The target was the single-stranded DNA-binding protein of Corynebacterium.

Target sequence: MIPFQHFTGRLVADPELRFTPSGKPVANFRIANSDSKKNDRGEWERKAQVFLSCTVWDDAEAVSNALHKGSEVVVEGKLVTREWDDKEGNKRSSMEVQVRHVFERIRDTQQQGTQGFGQQQAPQSSWSGGSVADSNEAPPF

Starting minibinder sequence: GDDDFDDLDEFAALMIQFEAELNLLRAGDPDPIPRAERLLERMKEAAEKAGYEDIYEEYEDMFENLKEEVLEQLS

Here is the predicted structure of the unmutated complex.
């Protein structure tokens, strides 16, 4: 039995809501997170990153309405691998989170005056998709 | 710079849209196929601008495999 786990991050774009032919809602989003450290040249370098596709069936409309690009969340769900064969017969795989619950960080927006102050200033480097690809750039958040 | 953020944001948004369509396909619904194909065309261009062509190719392969499976079930 795959255990439920918790994944912390920020939405990289607004969730996308769809309806099956039977009318059942489903929503998708992605969360990103990273750890960074300085390299030998004193430059900030991404040490590790999280870039996870999340699918929610239960409460999909509520999740899609409540969350947006930049929302800070903890996602409770099952991390699963999907596999397929490519055109050459090689096995390929990707990971996703099958969401049970999503918890959004509640912030006092009145006190700060600007949400995500550090995110808009890009305190480190630009985001890149290096979690699954050959990019060197930092995440956009 | 800021241009790098814009290119990544566009590709990420398309990925999420595409993944939403794939979930419908995995549920056995063939209706998303044309929409997913159009998203792949957009993703190819966005991936080239952002430098993520390898990710795009993985998504293309995954979709073609799933599309073939869904269409076979309808015959």
């Amino acid at each position: 039995m795959i255990p439920f786990q918790h994944f912390t991050g920020r939405l990289v774009a607004d969730p996308e809501l769809r309806f099956t032919p039977s009318g059942k809602p489903v929503a998708n989003f992605r969360i990103a997170n990273s750890d960074s450290k300085k390299n030998d040249r004193g430059e900030w370098e991404r040490k590790a990153q999280v870039f996870l596709s999340c699918t929610v069936w239960d409460d999909a409309e509520a999740v899609s309405n409540a969350l947006h690009k930049g929302s800070e969340v903890v996602v409770e769900g099952k991390l699963v691998t999907r596999e397929w064969d490519d055109k050459e017969g090689n096995k390929r795989s990707s990971m996703e989170v099958q969401v049970r619950h999503v918890f959004e960080r509640i912030r006092d927006t009145q006190q700060q005056g600007t949400q995500g102050f550090g995110q808009q200033q890009a305190p480190q480097s630009s985001w890149s998709g290096g979690s699954v690809a050959d990019s060197n750039e930092a995440p956009p958040f | 710079g800021d241009d790098d953020f814009d290119d990544l944001d566009e590709f990420a948004a398309l990925m999420i849209q595409f993944e939403a369509e794939l979930n419908l396909l995995r549920a056995g619904d063939p209706d998303p196929i044309p929409r997913a194909e159009r998203l792949l065309e957009r993703m190819k261009e966005a991936a080239e601008k952002a430098g993520y062509e390898d990710i795009y190719e993985e998504y293309e392969d995954m979709f073609e495999n799933l599309k073939e499976e869904v269409l076979e079930q309808l015959s």

Nothing was measured experimentally; all structures and effects on binding were predicted by a model.

In the first step, the Gln17Lys variant was compared with the starting design, and its predicted binding was judged better. The starting binder could not be placed reliably on the target, whereas Lys17, in binder helix 1, lay against target Glu16 and formed a salt bridge with it. This pairing of opposite charges probably helped to anchor the helix. The variant became the parent sequence, on which further mutations were made.

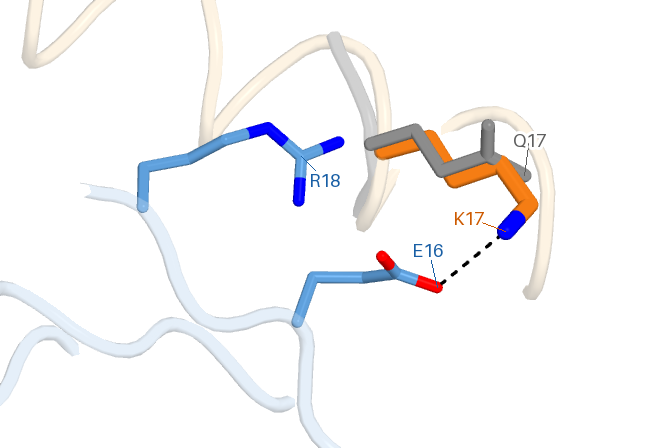
Gln17Lys near target Glu16 and Arg18, with the old side chain in gray, the new one in orange and target residues in blue. Here and below, any dashes link polar atoms that lie close in one sampled model; the discussion ignores those that don't recur across predictions.

After Ala20Met, the binder was predicted to bind far more loosely, and the mutation was discarded. Ala20, in helix 1, had rested against target Arg18; with methionine there, no reliable binding arrangement emerged. The longer side chain may not have fitted where the helix approached the target closely.

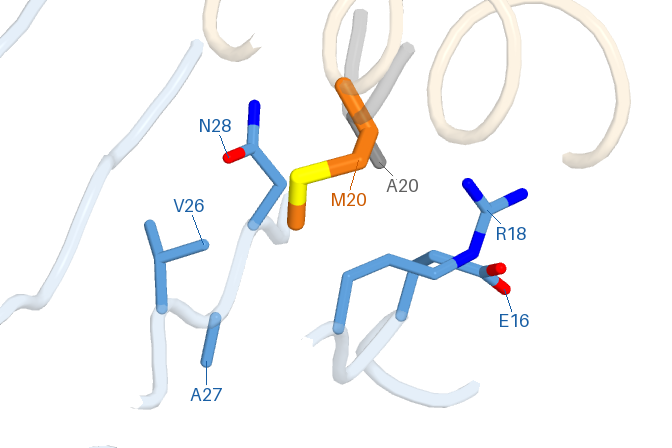
Ala20Met with target Glu16, Arg18, Val26 and Asn28.

Ile16Thr/Met62Gln left predicted binding essentially as it was and was not retained. In helix 1, Ile16 had contacted target Ala13, Glu16, Asn28, Phe29 and Arg30, of which the smaller threonine kept only Glu16. In helix 3, Gln62 met target Trp84 as methionine had, while binder Asn65 lost its hydrogen bond to the backbone of target Asp85. The contacts did not explain why these losses were tolerated.

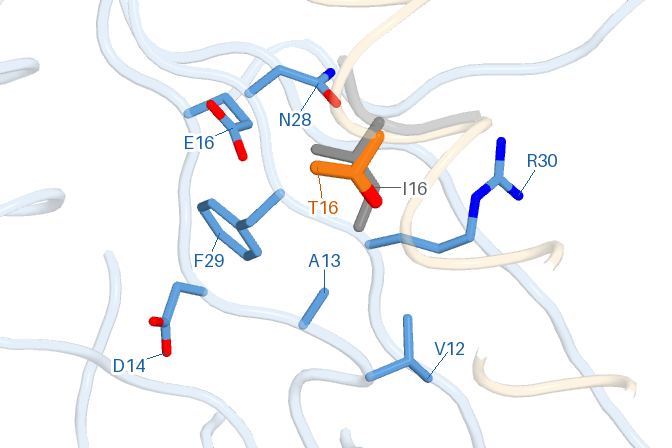
Ile16Thr with target Ala13, Glu16, Asn28, Phe29 and Arg30.

The Asp61Trp/Asn65Phe variant was judged worse than the parent sequence in predicted binding and was dropped. In helix 3, Trp61 lay against target Arg92 but lacked the salt bridge that aspartate had made. Phe65 preserved the contact with target Trp84 but not the hydrogen bond to the target's Asp85 backbone. Aromatic bulk apparently did not compensate for the lost polar interactions.

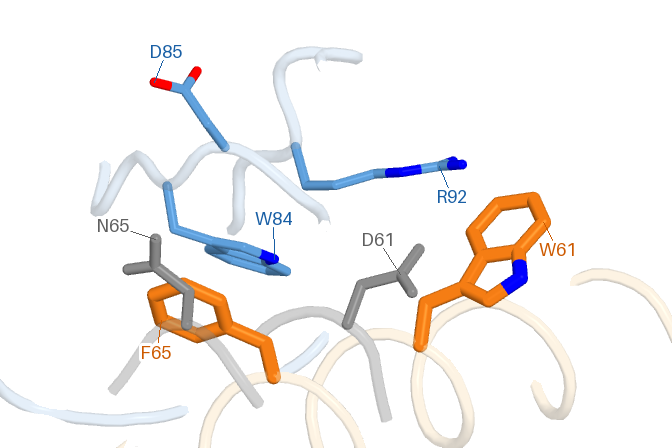
Asp61Trp/Asn65Phe with target Trp84, Asp85 and Arg92.

After Glu19Lys/Asn65His, much looser binding was expected, so the parent sequence stood. Glu19, in helix 1, had formed a salt bridge with target Arg30 and a hydrogen bond with target Ser53, and Asn65 had engaged target Trp84 and Asp85. The variant could not be positioned with confidence. Repulsion between the new lysine and target Arg30 was a plausible cause, although neither mutation was tested alone.

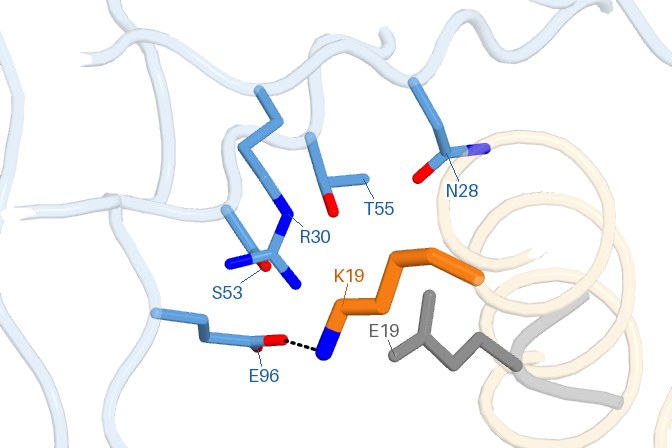
Glu19Lys with target Asn28, Arg30 and Ser53.

Glu19Asp/Ala20Val/Asp31Glu/Met62Gln reduced predicted binding and was set aside. No dependable complex was obtained. Position 31, in binder helix 2, had made no persistent contact, Gln62 had been tolerated earlier, and Asp19 conserved the charge facing target Arg30. Crowding by the branched valine beside target Arg18 was therefore a reasonable but unproven explanation.

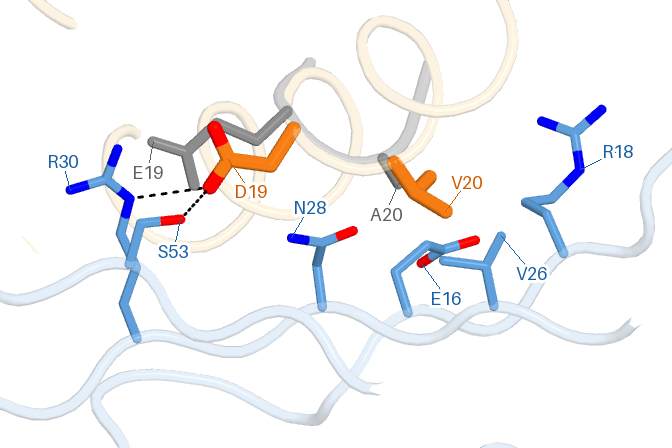
Glu19Asp/Ala20Val with target Arg18, Asn28, Arg30 and Ser53.

When the Ala13Leu/Leu24Val variant was set against the parent sequence, its computed binding was far worse, and it was rejected. In helix 1, binder Ala13 had only grazed the target's own Ala13, while Leu24 had lain against target Arg18 and Thr20. The variant had no well-defined placement. Added bulk at one site, shortened reach at the other, or both could have unseated the helix.

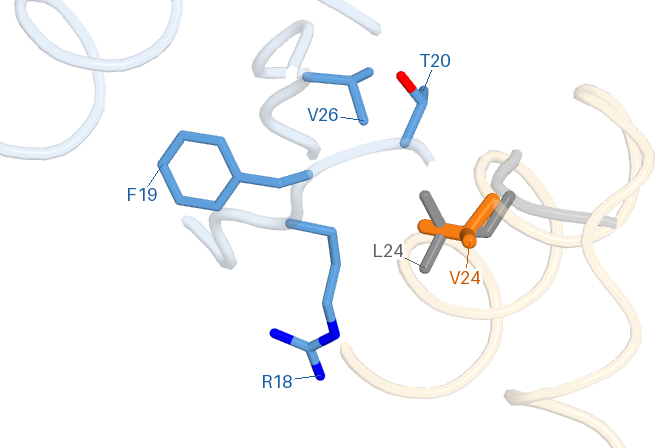
Leu24Val with target Arg18, Phe19, Thr20 and Val26.

After Asp61Ser, the binder was predicted to bind more tightly, and the mutation entered the parent sequence. Asp61 had formed a salt bridge with target Arg92 but had also sat near the negatively charged target Asp86. Serine exchanged both for a hydrogen bond to target Trp84. A small, neutral, polar residue seemed to suit this patch of mixed charge, offering a bond that the earlier tryptophan had not made.

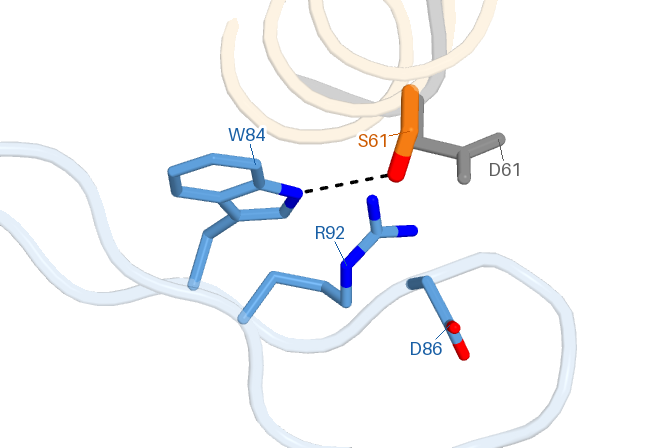
Asp61Ser with target Trp84, Asp86 and Arg92.

Phe5Arg/Ile16Thr boosted predicted binding and was carried forward. Phe5, early in helix 1, had contacted target Arg46, whereas arginine found no lasting partner. Thr16 again kept only target Glu16 of the isoleucine's neighbours. The binder shifted on the target, and its Asn23 lost a hydrogen bond to target Asn28. These losses did not account for the gain, which could not be assigned to either mutation.

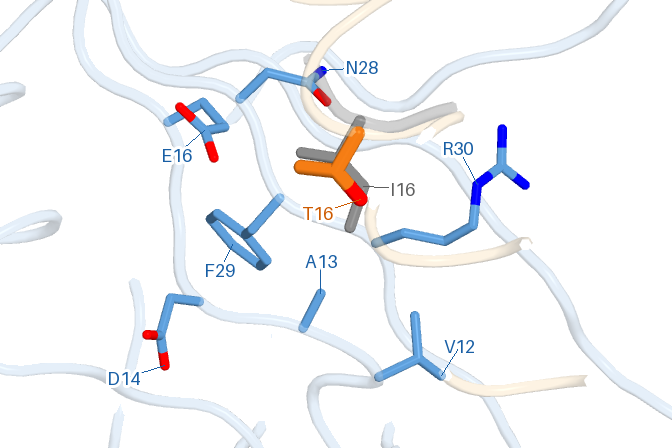
Ile16Thr beside target Ala13, Glu16, Asn28 and Arg30.

The Glu21Arg/Glu58Leu variant was judged about equivalent in predicted binding and was not adopted. In helix 1, Glu21 had formed a salt bridge with target Arg18; Arg21 bridged to target Glu16 instead but remained against the like-charged Arg18. In helix 3, Leu58 kept the contact with target Trp84 and added target Arg92. Binder Ala20 switched from target Arg18 to Glu16, which binder Thr16 no longer touched. Gains and losses may have cancelled.

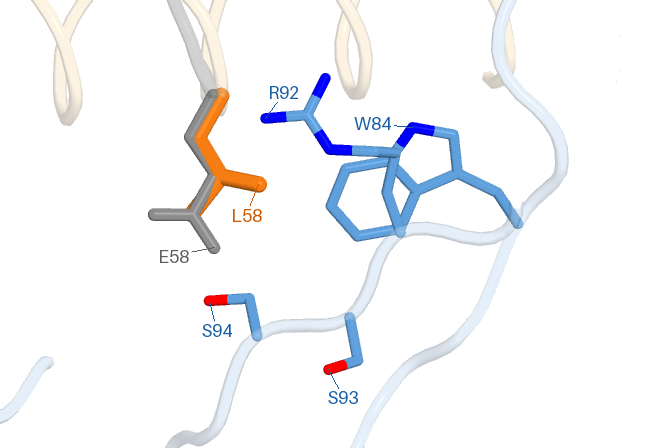
Glu58Leu with target Trp84, Arg92, Ser93 and Ser94.

After Leu8Phe/Asn65Ser, tighter binding was expected, and both mutations were retained. Leu8, in helix 1, had lacked a stable contact, but phenylalanine reached target Val12 and Phe51, nonpolar partners well suited to an aromatic ring. Ser65 stayed against target Trp84, and binder Glu57 gained a salt bridge with target Arg92. Either region could have supplied the improvement.

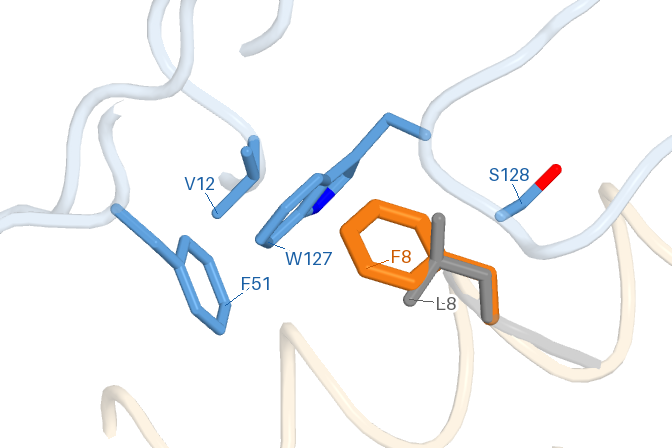
Leu8Phe with target Val12, Phe51 and Trp127, the old binder superimposed on the new pose.

Ala20Leu/Tyr52Gln/Glu58Ile/Ser61Arg sharply reduced predicted binding and was discarded. In the parent sequence, Ala20 had met target Arg18, the loop residue Tyr52 had brushed target Trp127 to Gly129, and Glu58 and Ser61 had contacted target Trp84. The variant's position was uncertain. Bulk at position 20 was again suspect, as was replacing a hydrogen-bonding serine with a positive charge near target Arg92.

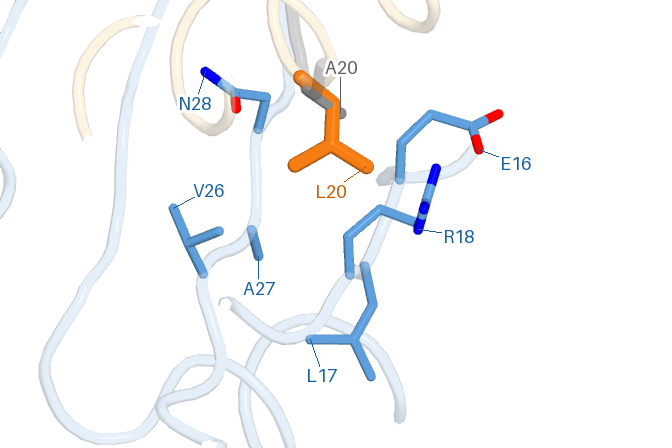
Ala20Leu with target Glu16, Arg18, Val26 and Asn28.

The Asp4Gln/Tyr52Phe variant was compared with the parent sequence, and its modelled binding was about the same. Position 4, in helix 1, engaged the target with neither residue, and phenylalanine at 52 gave up the tyrosine's faint contacts with target Trp127, Ser128 and Gly129. Both sites appeared peripheral, and neither mutation was kept.

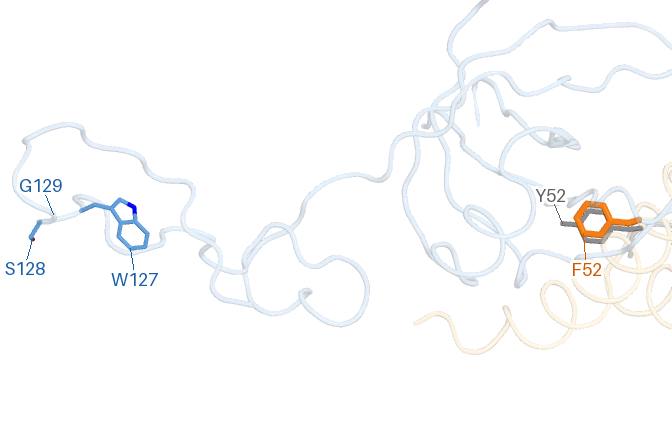
Tyr52Phe with target Trp127, Ser128 and Gly129.

After Asp2Pro/Asp4Ala/Glu19Asp/Asn23Thr, the binder was predicted to bind more tightly, and it became the parent sequence. Asp19 preserved the bonds to target Arg30 and Ser53 and also met target Asn28. In helix 1, Asn23 had only skimmed the surface, whereas Thr23 nestled against target Val26 and Trp57 and hydrogen-bonded to Asn28, consistent with its having both a methyl and a hydroxyl group. Binder Ala20 also reached target Asn28, and binder Arg26 formed a salt bridge with target Glu96, though Phe8 left target Phe51. Closer seating of the helix probably helped, but indirect effects from positions 2 and 4, which held no steady contact before or after, were not excluded.

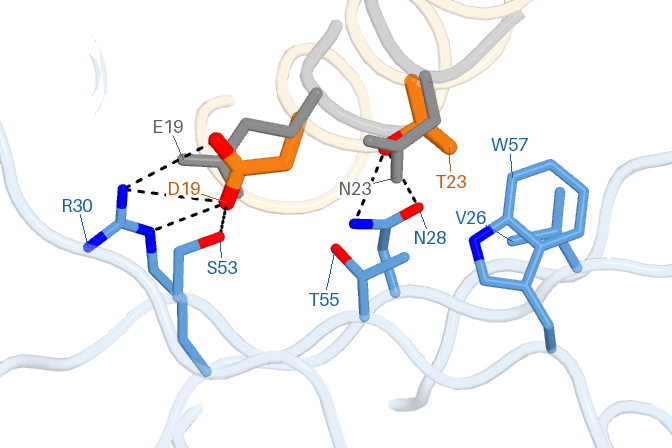
Glu19Asp/Asn23Thr with target Val26, Asn28, Arg30, Ser53 and Trp57.

Gly1Ser left computed binding about where it had been and was not carried forward. The N-terminal glycine had no regular partner, and serine made only a glancing contact with target Glu137, presumably too slight to matter.

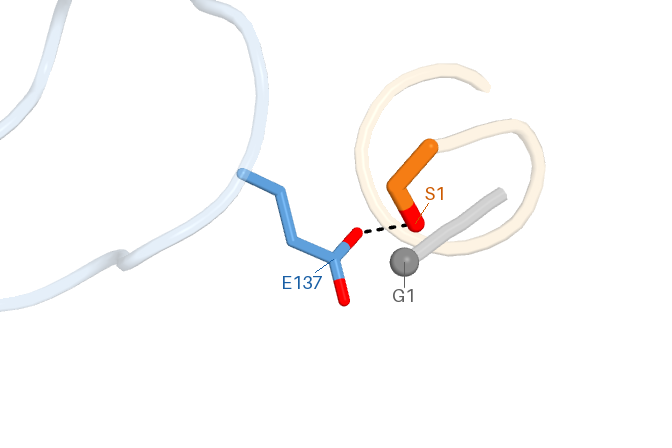
Gly1Ser with target Glu137, the old binder superimposed on the new pose.

The Ala20Arg variant was judged far worse in predicted binding and was rejected. Arginine kept the alanine's contacts with target Arg18 and Asn28 and added a salt bridge to target Glu16, but both it and binder Arg35 now lay near the positive charge of target Arg18. Repulsion may have contributed, although the similar result with neutral methionine suggested that size was the shared problem.

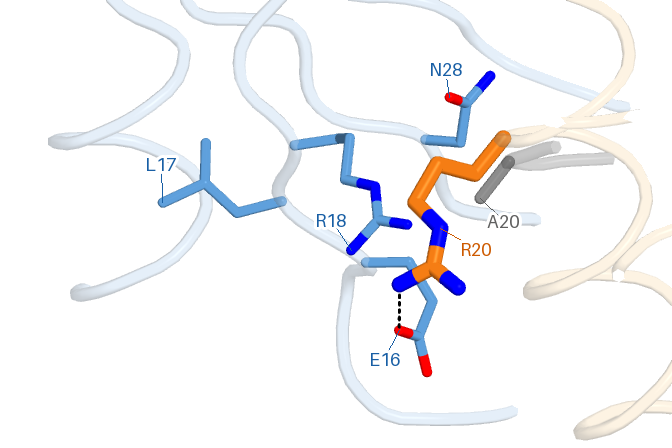
Ala20Arg with target Glu16, Leu17, Arg18 and Asn28.

After Asp6Ala/Lys17Tyr/Glu21Ile/Glu57Phe, binding was expected to be much looser, and the parent sequence was kept. Asp6, in helix 1, had no consistent contact, but Lys17, Glu21 and Glu57 had formed salt bridges with target Glu16, Arg18 and Arg92, respectively. The variant could not be placed reliably, probably because its hydrophobic side chains no longer complemented those charges.

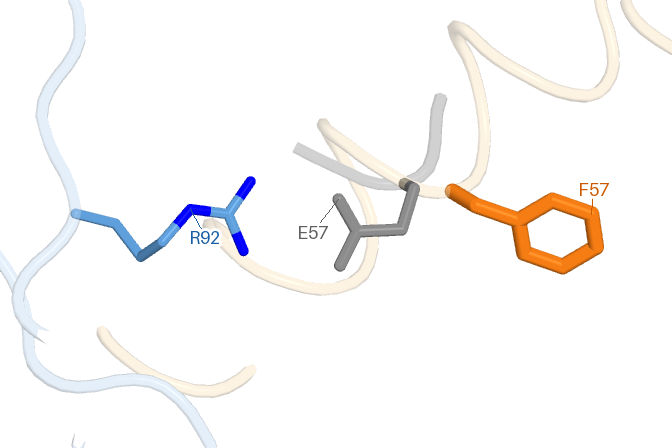
Glu57Phe with target Arg92, the variant superimposed on the earlier design's pose.

Pro2Asn/Ala12Leu/Ala20Leu/Met62Gln greatly reduced predicted binding and was dropped. Binder position 2 still lacked a partner, and positions 12 and 62 kept their contacts with target Val12 and Trp84. Leu20 spread beyond target Arg18 and Asn28 to Glu16, Leu17 and Val26, and the binder shifted. Its Phe8, Thr16 and Thr23 lost contact with target Val12, Glu16 and Val26, respectively, and its Arg35 approached target Arg18, although Glu58 gained a salt bridge with target Arg92. The leucine may have wedged helix 1 out of position, but this step did not isolate it.

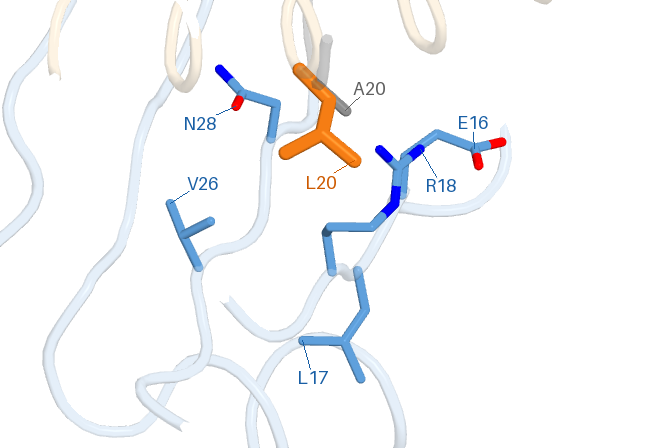
Ala20Leu beside target Glu16, Leu17, Arg18, Val26 and Asn28.

The Tyr52Met variant was judged roughly equivalent to the parent sequence in predicted binding and was not adopted. Tyr52 by then had no stable contact, whereas methionine reached target Phe51, as did binder Phe8 once more. Why this added nonpolar contact brought no clear gain was not evident.

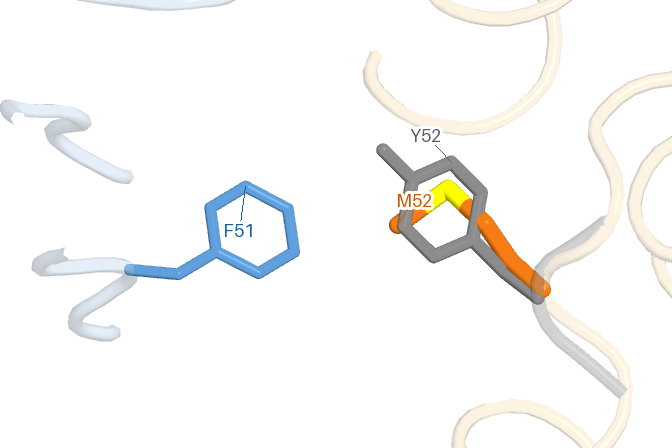
Tyr52Met with target Phe51.

The best design overall carried Asp2Pro/Asp4Ala/Phe5Arg/Leu8Phe/Ile16Thr/Gln17Lys/Glu19Asp/Asn23Thr/Asp61Ser/Asn65Ser. It was predicted to bind far better than the starting design, and its interface was modelled with confidence.

Final sequence: GPDARDDFDEFAALMTKFDAELTLLRAGDPDPIPRAERLLERMKEAAEKAGYEDIYEEYESMFESLKEEVLEQLS

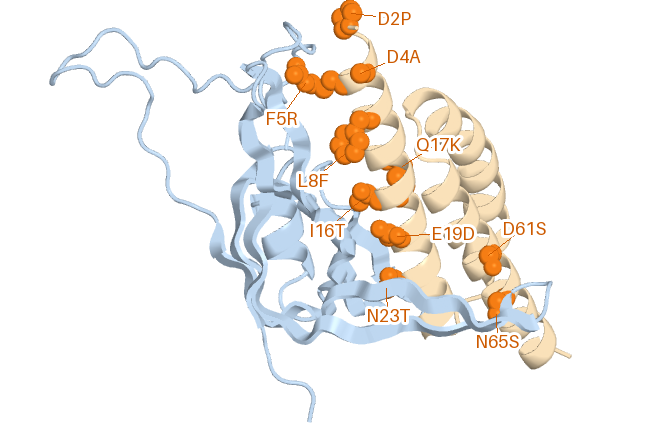
The whole final complex, with the target in pale blue, the binder in pale orange and side chains that differ from the start as orange spheres.

Taken together, the predictions favored a binder whose first helix matched the charges on the target's strands: a positive residue at 17 for target Glu16, an acid at 19 for target Arg30 and Ser53, and an acid at 21 for target Arg18, although arginine at 21 was tolerated in one combination. They favored alanine at 20, with threonine at 23 against target Val26, Asn28 and Trp57. Nonpolar residues completed this face, with Phe8 near target Val12, Met15 against target Arg30 and Phe51, and Leu24 against target Arg18 and Thr20. In helix 3, positions 58, 61, 62 and 65 gathered around target Trp84, with a small hydrogen-bonding residue preferred at 61, while Glu57 paired with target Arg92.

The predictions disfavored variants that put a positive charge at binder position 19, placed a bulky residue at 61 or replaced several salt-bridging residues with hydrophobic ones. The clearest change to avoid was enlarging binder Ala20: every variant that did so was predicted to bind more weakly, even when the new side chain touched more of the target.